Student: The target is a thioredoxin family protein from Synechococcales.

Target sequence: MAALPPLTLFSREGCCLCAGLADRLAALPLPPQLQVVDIDTDPALKARYDLEVPVLAVGRSSGLIELPRVPPRLRGDGLERWLGKALAALSPPPA

Starting binder sequence: GIDYEDFYELYDEFGDEFYPVFNFFMRYRKSKNKKKYKKKAKKYKKKFKKLAKRTKNSKLARKFLKELYNF

Every structure here, and every verdict on whether binding rises, falls or holds, is computed rather than measured.

Suppose someone swaps Y19I and R27K into the binder. Is that a predicted upgrade for binding?

Tutor: No, more of a wash. On binder helix 2, I19 keeps the tyrosine's contact with target R69 but no longer reaches L17 or P54. K27 preserves the positive charge and the salt bridge to target D50, while binder Y8 loses a backbone hydrogen bond to target R73. The starting design remains the incumbent, the one to build on.

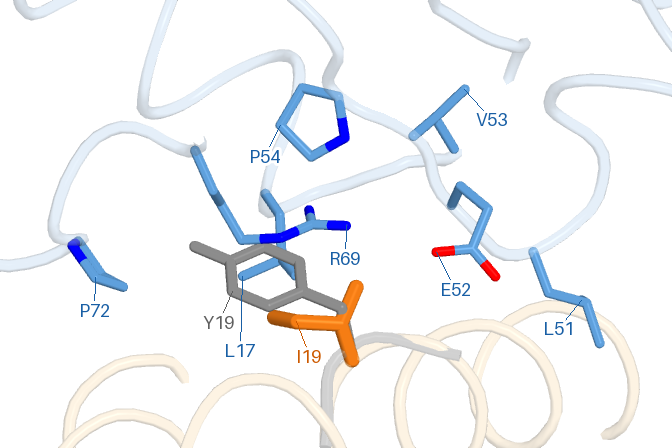
Y19I is shown near target L17, P54 and R69, with the old side chain gray, the new one orange and target residues blue. Throughout, dashed lines are the polar contacts of just the one model drawn; a bond that most other predictions lack is treated as absent in the text.

Student: Do E9A, D16Y, P20V and K40G leave predicted affinity intact?

Tutor: No, it drops sharply, and the incumbent stays. Binder D16 and K40 form salt bridges with target R69 and D50, which tyrosine and glycine cannot do, and P20 rests on target L51. Losing those charges may matter, but no reliable bound structure emerges to show the new contacts.

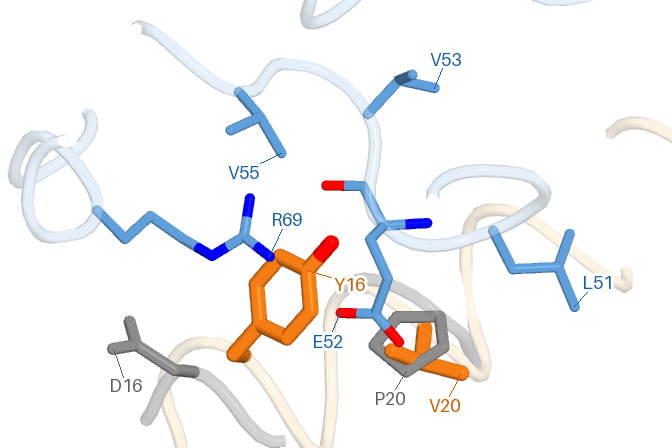
D16Y and P20V are laid onto the earlier pose beside target L51 and R69.

Student: Do F7Y, Y8W, N23M and F24V hurt binding?

Tutor: Yes, they are predicted to hurt, so they are dropped. In the incumbent, F7 and Y8 lie against target P72, F24 covers target L51, and N23 hydrogen-bonds to the target backbone at L51 and V53. Methionine lacks the amide for those bonds, a plausible cost, though this design's placement is uncertain.

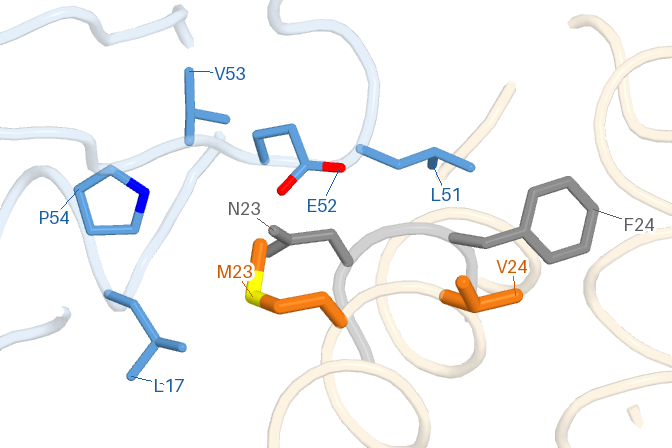
N23M and F24V appear with target L51, E52 and V53.

Student: Would D3S, F7M, Y19I and M26V be an upgrade?

Tutor: Yes, a predicted upgrade, and this becomes the incumbent. The binder shifts on the target. Where M26 only grazes target C16, the shorter, branched V26 sits against target R12, G14 and C15. M7 trades target L17 and P72 for C16, I19 meets target E52 and R69, and position 3 still makes no lasting contact. Binder Y8 and Y11 pick up target L17. A closer fit to the target's loop may explain the gain, but no single substitution can claim it.

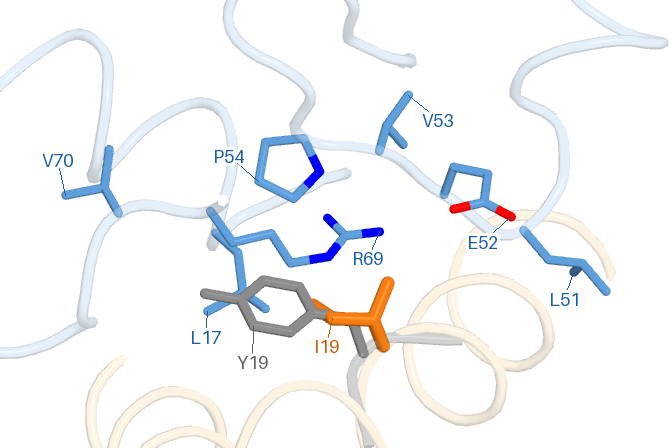
Y19I is shown among target L17, E52, P54 and R69.

Student: Does affinity stay intact with Y4F, F22Y, R27M and Y28N?

Tutor: No, modelled affinity drops, and the incumbent stands. F4 still touches target C16, and Y22 adds a hydrogen bond to that residue's backbone. However, M27 gives up the arginine's salt bridge, which in this pose is to target D40, and N28 loses a hydrogen bond to target D50. The losses at these acidic residues may outweigh the new bond.

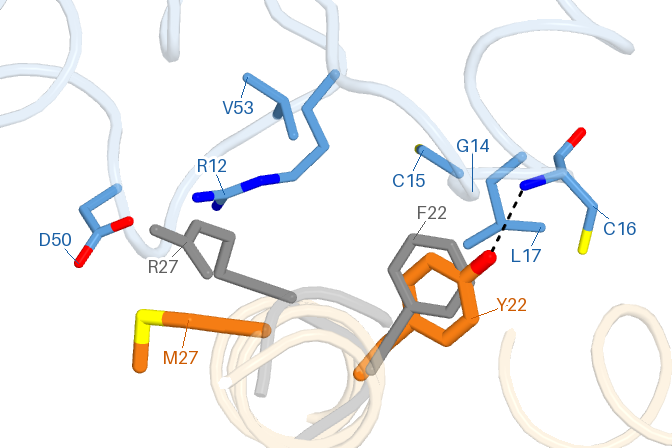
F22Y and R27M appear with target R12, C16, L17 and D50.

Student: Do D12Q, F22Q, N23D and K40E hurt?

Tutor: Yes, predicted binding suffers badly, with no dependable pose, so none is kept. The design removes the charge pairing with target R73 and the ring covering target C15, C16 and L17. It also puts acids at binder positions 23 and 40, where they might be repelled by the target loop carrying D50 and E52.

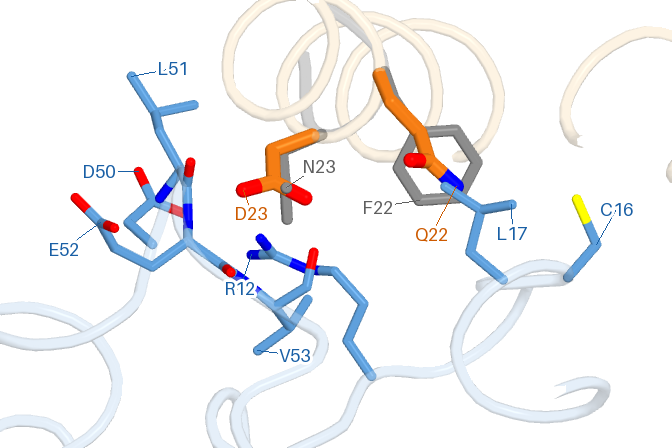
N23D and F22Q are laid onto the earlier pose near target R12, C16, L17 and V53.

Student: Suppose the substitutions are Y8N, D12E, F22H and R27K. Is that an upgrade?

Tutor: Yes, computed binding improves, and all four enter the incumbent. H22 keeps a ring against target C15, C16 and L17 and adds hydrogen bonds to the backbone of the last two, which a phenyl ring cannot offer. N8 bonds to the target C16 backbone in place of the tyrosine's bonds to L17 and L21. The longer E12 pairs with target R75 as well as R73, K27 pairs with target D50, and binder Y4 gains target A19, G20 and D23. Better polar matching seems likely, with the credit shared.

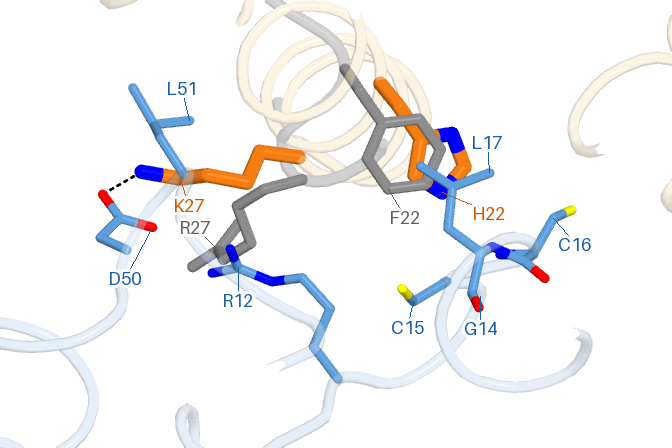
F22H and R27K are shown with target R12, C15, C16, L17 and D50.

Student: Do I19R, P20M, H22P and N23Y preserve affinity?

Tutor: No, expected affinity falls steeply, and the incumbent holds. The design cannot be placed with confidence, so the reasons are conjecture. Proline removes H22's bonds to the target backbone and may distort helix 2, tyrosine replaces N23's compact amide, and R19 brings a positive charge to where isoleucine touches target R69.

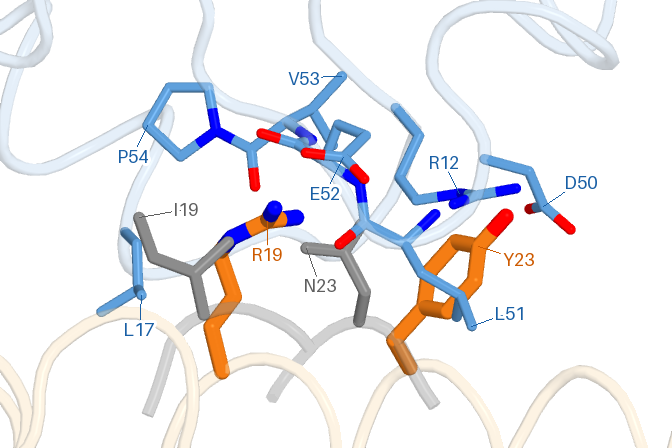
I19R and N23Y are laid onto the earlier pose beside target R12, L51, E52 and V53.

Student: Is binding hurt by Y4F, E12Q, D16Q and P20L?

Tutor: Yes, severely in the prediction, so they are set aside. Neutral Q12 still lies on target P72 and R73 but loses the salt bridges to R73 and R75. F4 keeps its packing yet lacks the hydroxyl that bonds to target D23. Q16 hydrogen-bonds to target R69, and L20, like the proline, only brushes target L51. The lost charge at binder position 12 is one reasonable suspect.

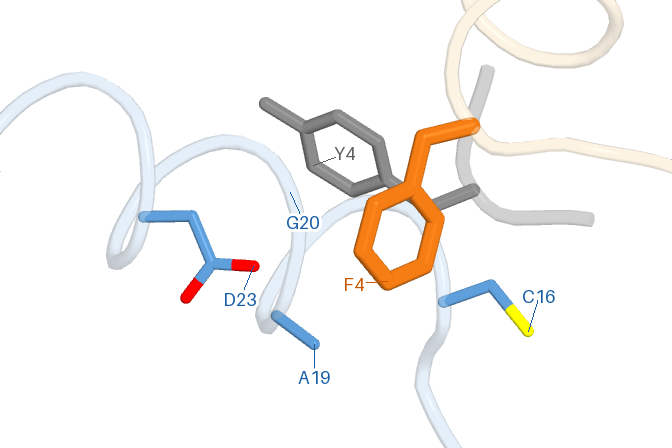
Y4F appears near target C16, A19, G20 and D23, with the old binder laid onto the new pose.

Student: Would swapping in Y11I, H22F, R29P and Y44Q be an upgrade?

Tutor: No, a large predicted downgrade, without a trustworthy pose. The incumbent keeps Y11 on target L17 and P72, and H22 bonded to the target backbone, which phenylalanine cannot imitate. Binder R29 has no stable target contact, but a proline there could disrupt helix 2.

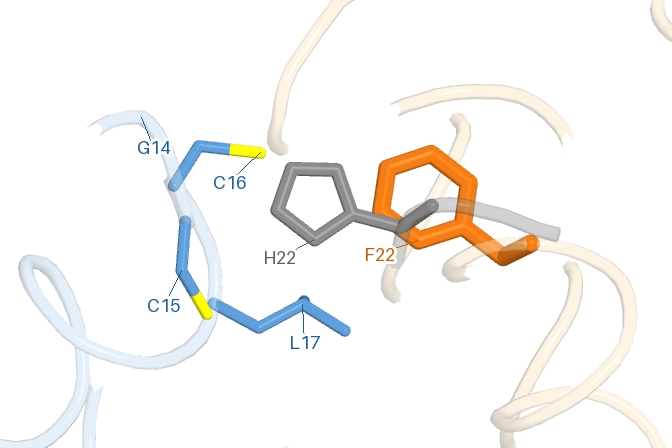
H22F is shown beside target G14, C15, C16 and L17.

Student: Do just Y11M and H22I leave affinity intact?

Tutor: No, predicted affinity drops a long way, and neither is kept. M11 retains the tyrosine's contacts with target L17 and P72. I22, though, touches only target L17, losing C15, C16 and both backbone hydrogen bonds. Binder Y4 and N8 lose their hydrogen bonds too. That points toward position 22 without isolating it.

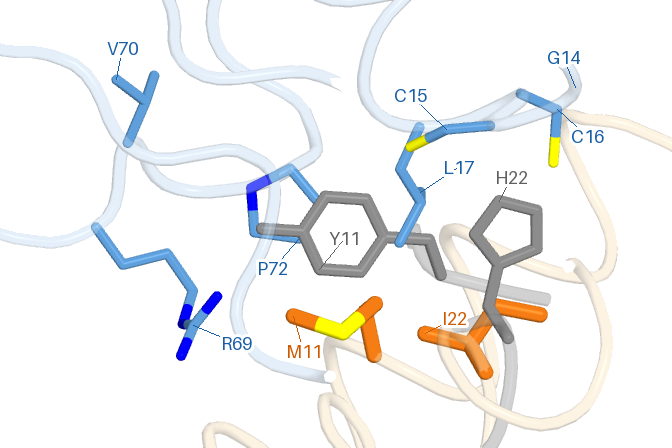
Y11M and H22I appear with target C15, C16, L17 and P72.

Student: Do M7Q, N8Y, I19V and F24N hurt binding?

Tutor: Yes, modelled binding weakens, and the incumbent stays. Q7, V19 and N24 keep much the same contacts as their predecessors. The restored Y8 touches more of the target than N8, but the bond to the target C16 backbone goes, as do those from binder Y4 to target D23 and binder E12 to target R73. The bulkier ring may unsettle its neighbors on helix 1.

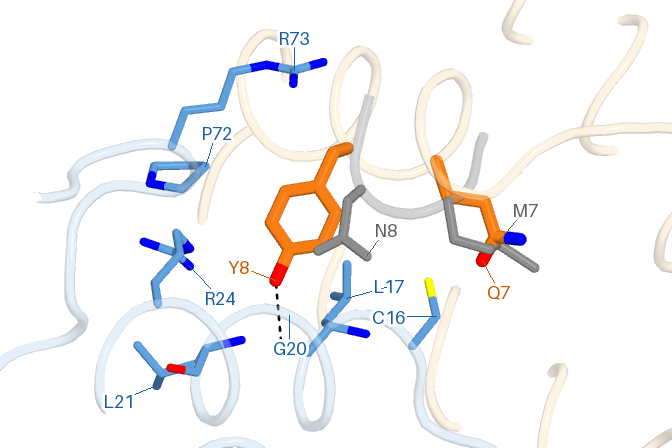
N8Y and M7Q are shown among target C16, L17, G20, L21 and P72.

Student: Suppose N8S, E13A, P20A and N23I go into the binder. Is that an upgrade?

Tutor: No, a steep computed downgrade with no settled pose, so they go no further. Binder E13 and P20 hardly touch the target. N8 and N23, however, both bond to its backbone, and N23 also bonds to target R12. Serine may be too short, and isoleucine's side chain cannot hydrogen-bond at all.

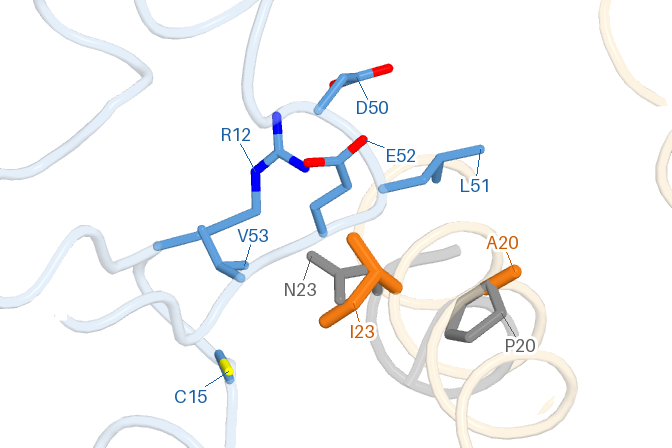
N23I and P20A appear beside target R12, L51 and V53.

Student: Does affinity survive P20L and Y44L?

Tutor: No, it is predicted to fall heavily, and the incumbent remains. L20 makes fuller contact with target L51 than proline does, while L44 loses the tyrosine's glancing touch there. Further off, binder Y4 and N8 lose their bonds to target D23 and C16. Perhaps proline shapes helix 2 in a way that positions both helices, though Y44L could also contribute.

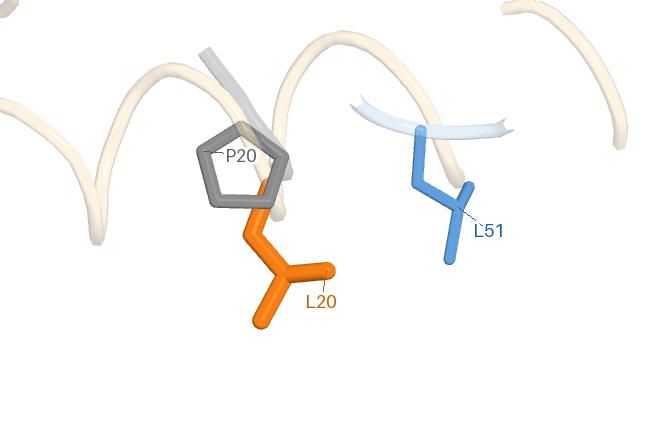
P20L is shown next to target L51.

Student: Do K30M and F64M hurt?

Tutor: No, they are predicted to help, and this design becomes the incumbent. M30 lies against target E13, replacing the lysine's salt bridge with packing. Binder V26 gains contact with target C15 in this comparison, and binder E12 loses its salt bridge to target R73. Position 64, on helix 4, has no lasting target contact either way. These contacts do not clearly explain the gain.

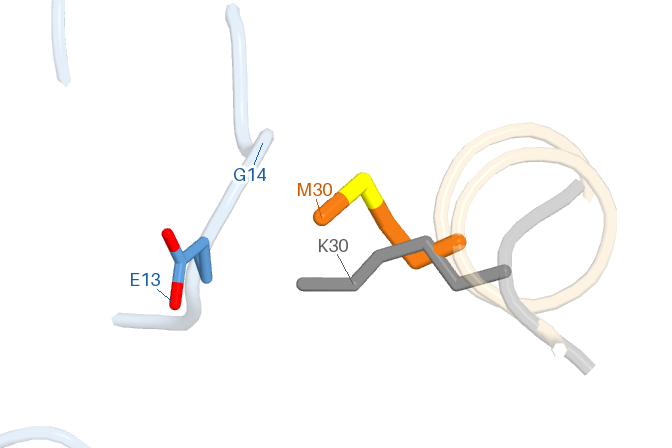
K30M appears with target E13 and G14.

Student: Would Y4A and Y11H be an upgrade?

Tutor: No, the prediction is about even, so the incumbent is unchanged. H11 keeps a ring on target L17 and P72. A4 holds on to target C16 but gives up A19, G20 and the hydrogen bond to D23. That bond therefore looks dispensable here, a caution against blaming it for earlier declines.

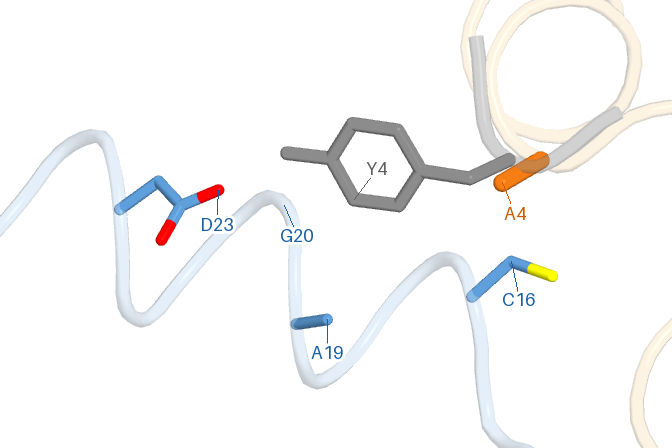
Y4A is shown near target C16, A19, G20 and D23.

Student: Is affinity intact with Y4A, N8M, Y11H and R62K together?

Tutor: No, computed affinity plunges, and the design is discarded. M8 loses asparagine's bond to the target C16 backbone and only skims the surface. A4 scarcely reaches target C16, H11 loses target L17, and binder H22 and E12 lose bonds to target C16 and R75, respectively. Only N8M and R62K separate this from the previous design, and position 62 makes no steady contact, so N8M is the likelier cause.

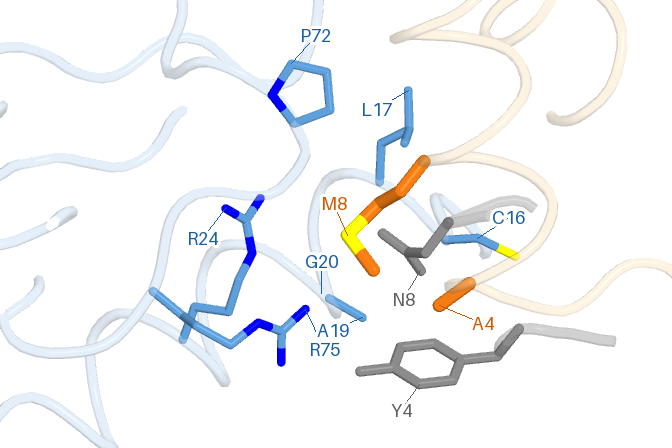
N8M and Y4A appear among target C16, L17, R24, P72 and R75.

Student: Do E13Q, P20V, H22Y and Y44F hurt the binder?

Tutor: Yes, predicted binding is far weaker, and the incumbent stands. Y22 keeps the backbone bond to target C16 but loses the one to L17, and binder N8 loses its hold on both residues. V20 packs against target L51, while Q13 and F44 make little or no contact. Tyrosine may fit this spot less well than histidine, though the proline is also gone.

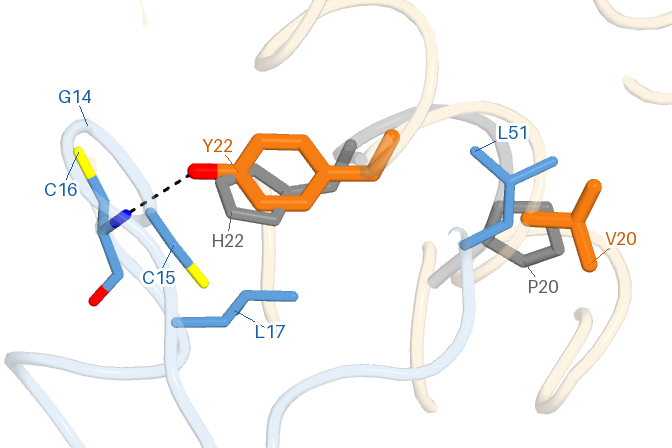
H22Y and P20V are shown with target C15, C16, L17 and L51.

Student: Suppose someone swaps in E12D, D16L, P20A and K27L. Is that an upgrade?

Tutor: No, a major predicted downgrade, so none carries forward. The shorter D12 pairs with target R73 instead of R75 and loses a backbone hydrogen bond. L27 cannot form the salt bridge to target D50. L16 still touches target R69 and A20 still grazes L51, but binder Y4 and N8 lose their hydrogen bonds. The combined polar losses may account for the result.

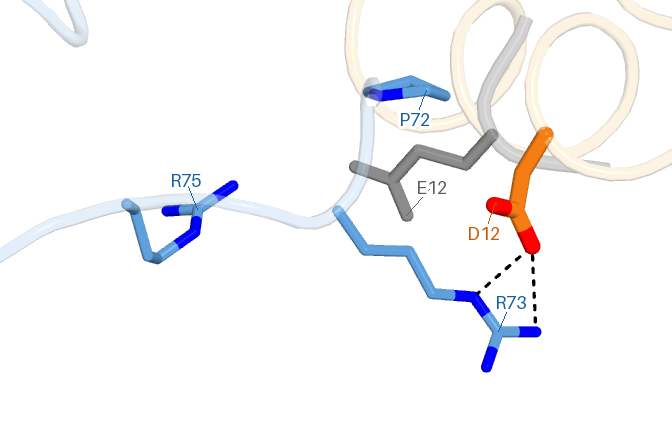
E12D appears beside target P72, R73 and R75.

Student: Which design is best overall?

Tutor: The incumbent, carrying D3S, F7M, Y8N, D12E, Y19I, F22H, M26V, R27K, K30M and F64M. It is predicted to bind far better than the starting design, and its interface is modelled with confidence.

Final binder sequence: GISYEDMNELYEEFGDEFIPVHNFFVKYRMSKNKKKYKKKAKKYKKKFKKLAKRTKNSKLARKMLKELYNF

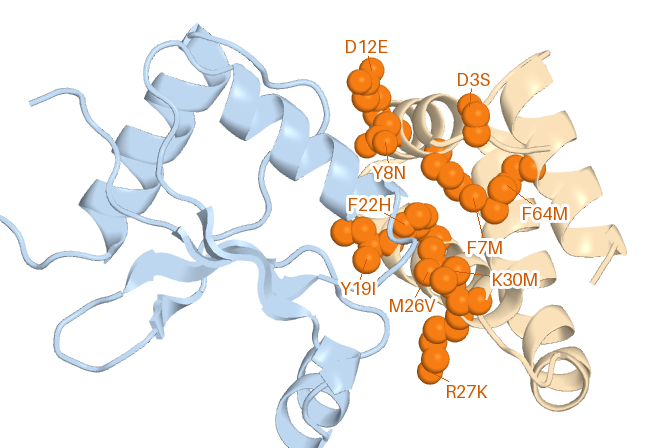
The whole final complex is shown with the target pale blue, the binder pale orange and side chains that differ from the start as orange spheres.

Student: What does this target want from a binder?

Tutor: The predictions favor compact polar side chains that hydrogen-bond to its exposed backbone: binder H22 and N8 around target C16 and L17, and binder N23 at target V53. Packing surrounds them, with M7 on target C16, a ring at position 11 on target L17 and P72, I19 on target E52 and R69, V26 on target R12, G14 and C15, and M30 on target E13. They also favor matched charges, with glutamate at binder position 12 facing target R73 and R75, and a positive side chain at 27 facing target D50. Binder position 4 seems more forgiving.

They disfavor replacing those hydrogen-bonding residues with hydrophobic or bulky ones, neutralizing binder position 12 or 27, and adding prolines to helix 2. The existing P20 looks worth keeping despite its slight contact, since every design that replaces it is predicted to bind far worse. Because the substitutions always come in groups, each of these preferences remains an inference.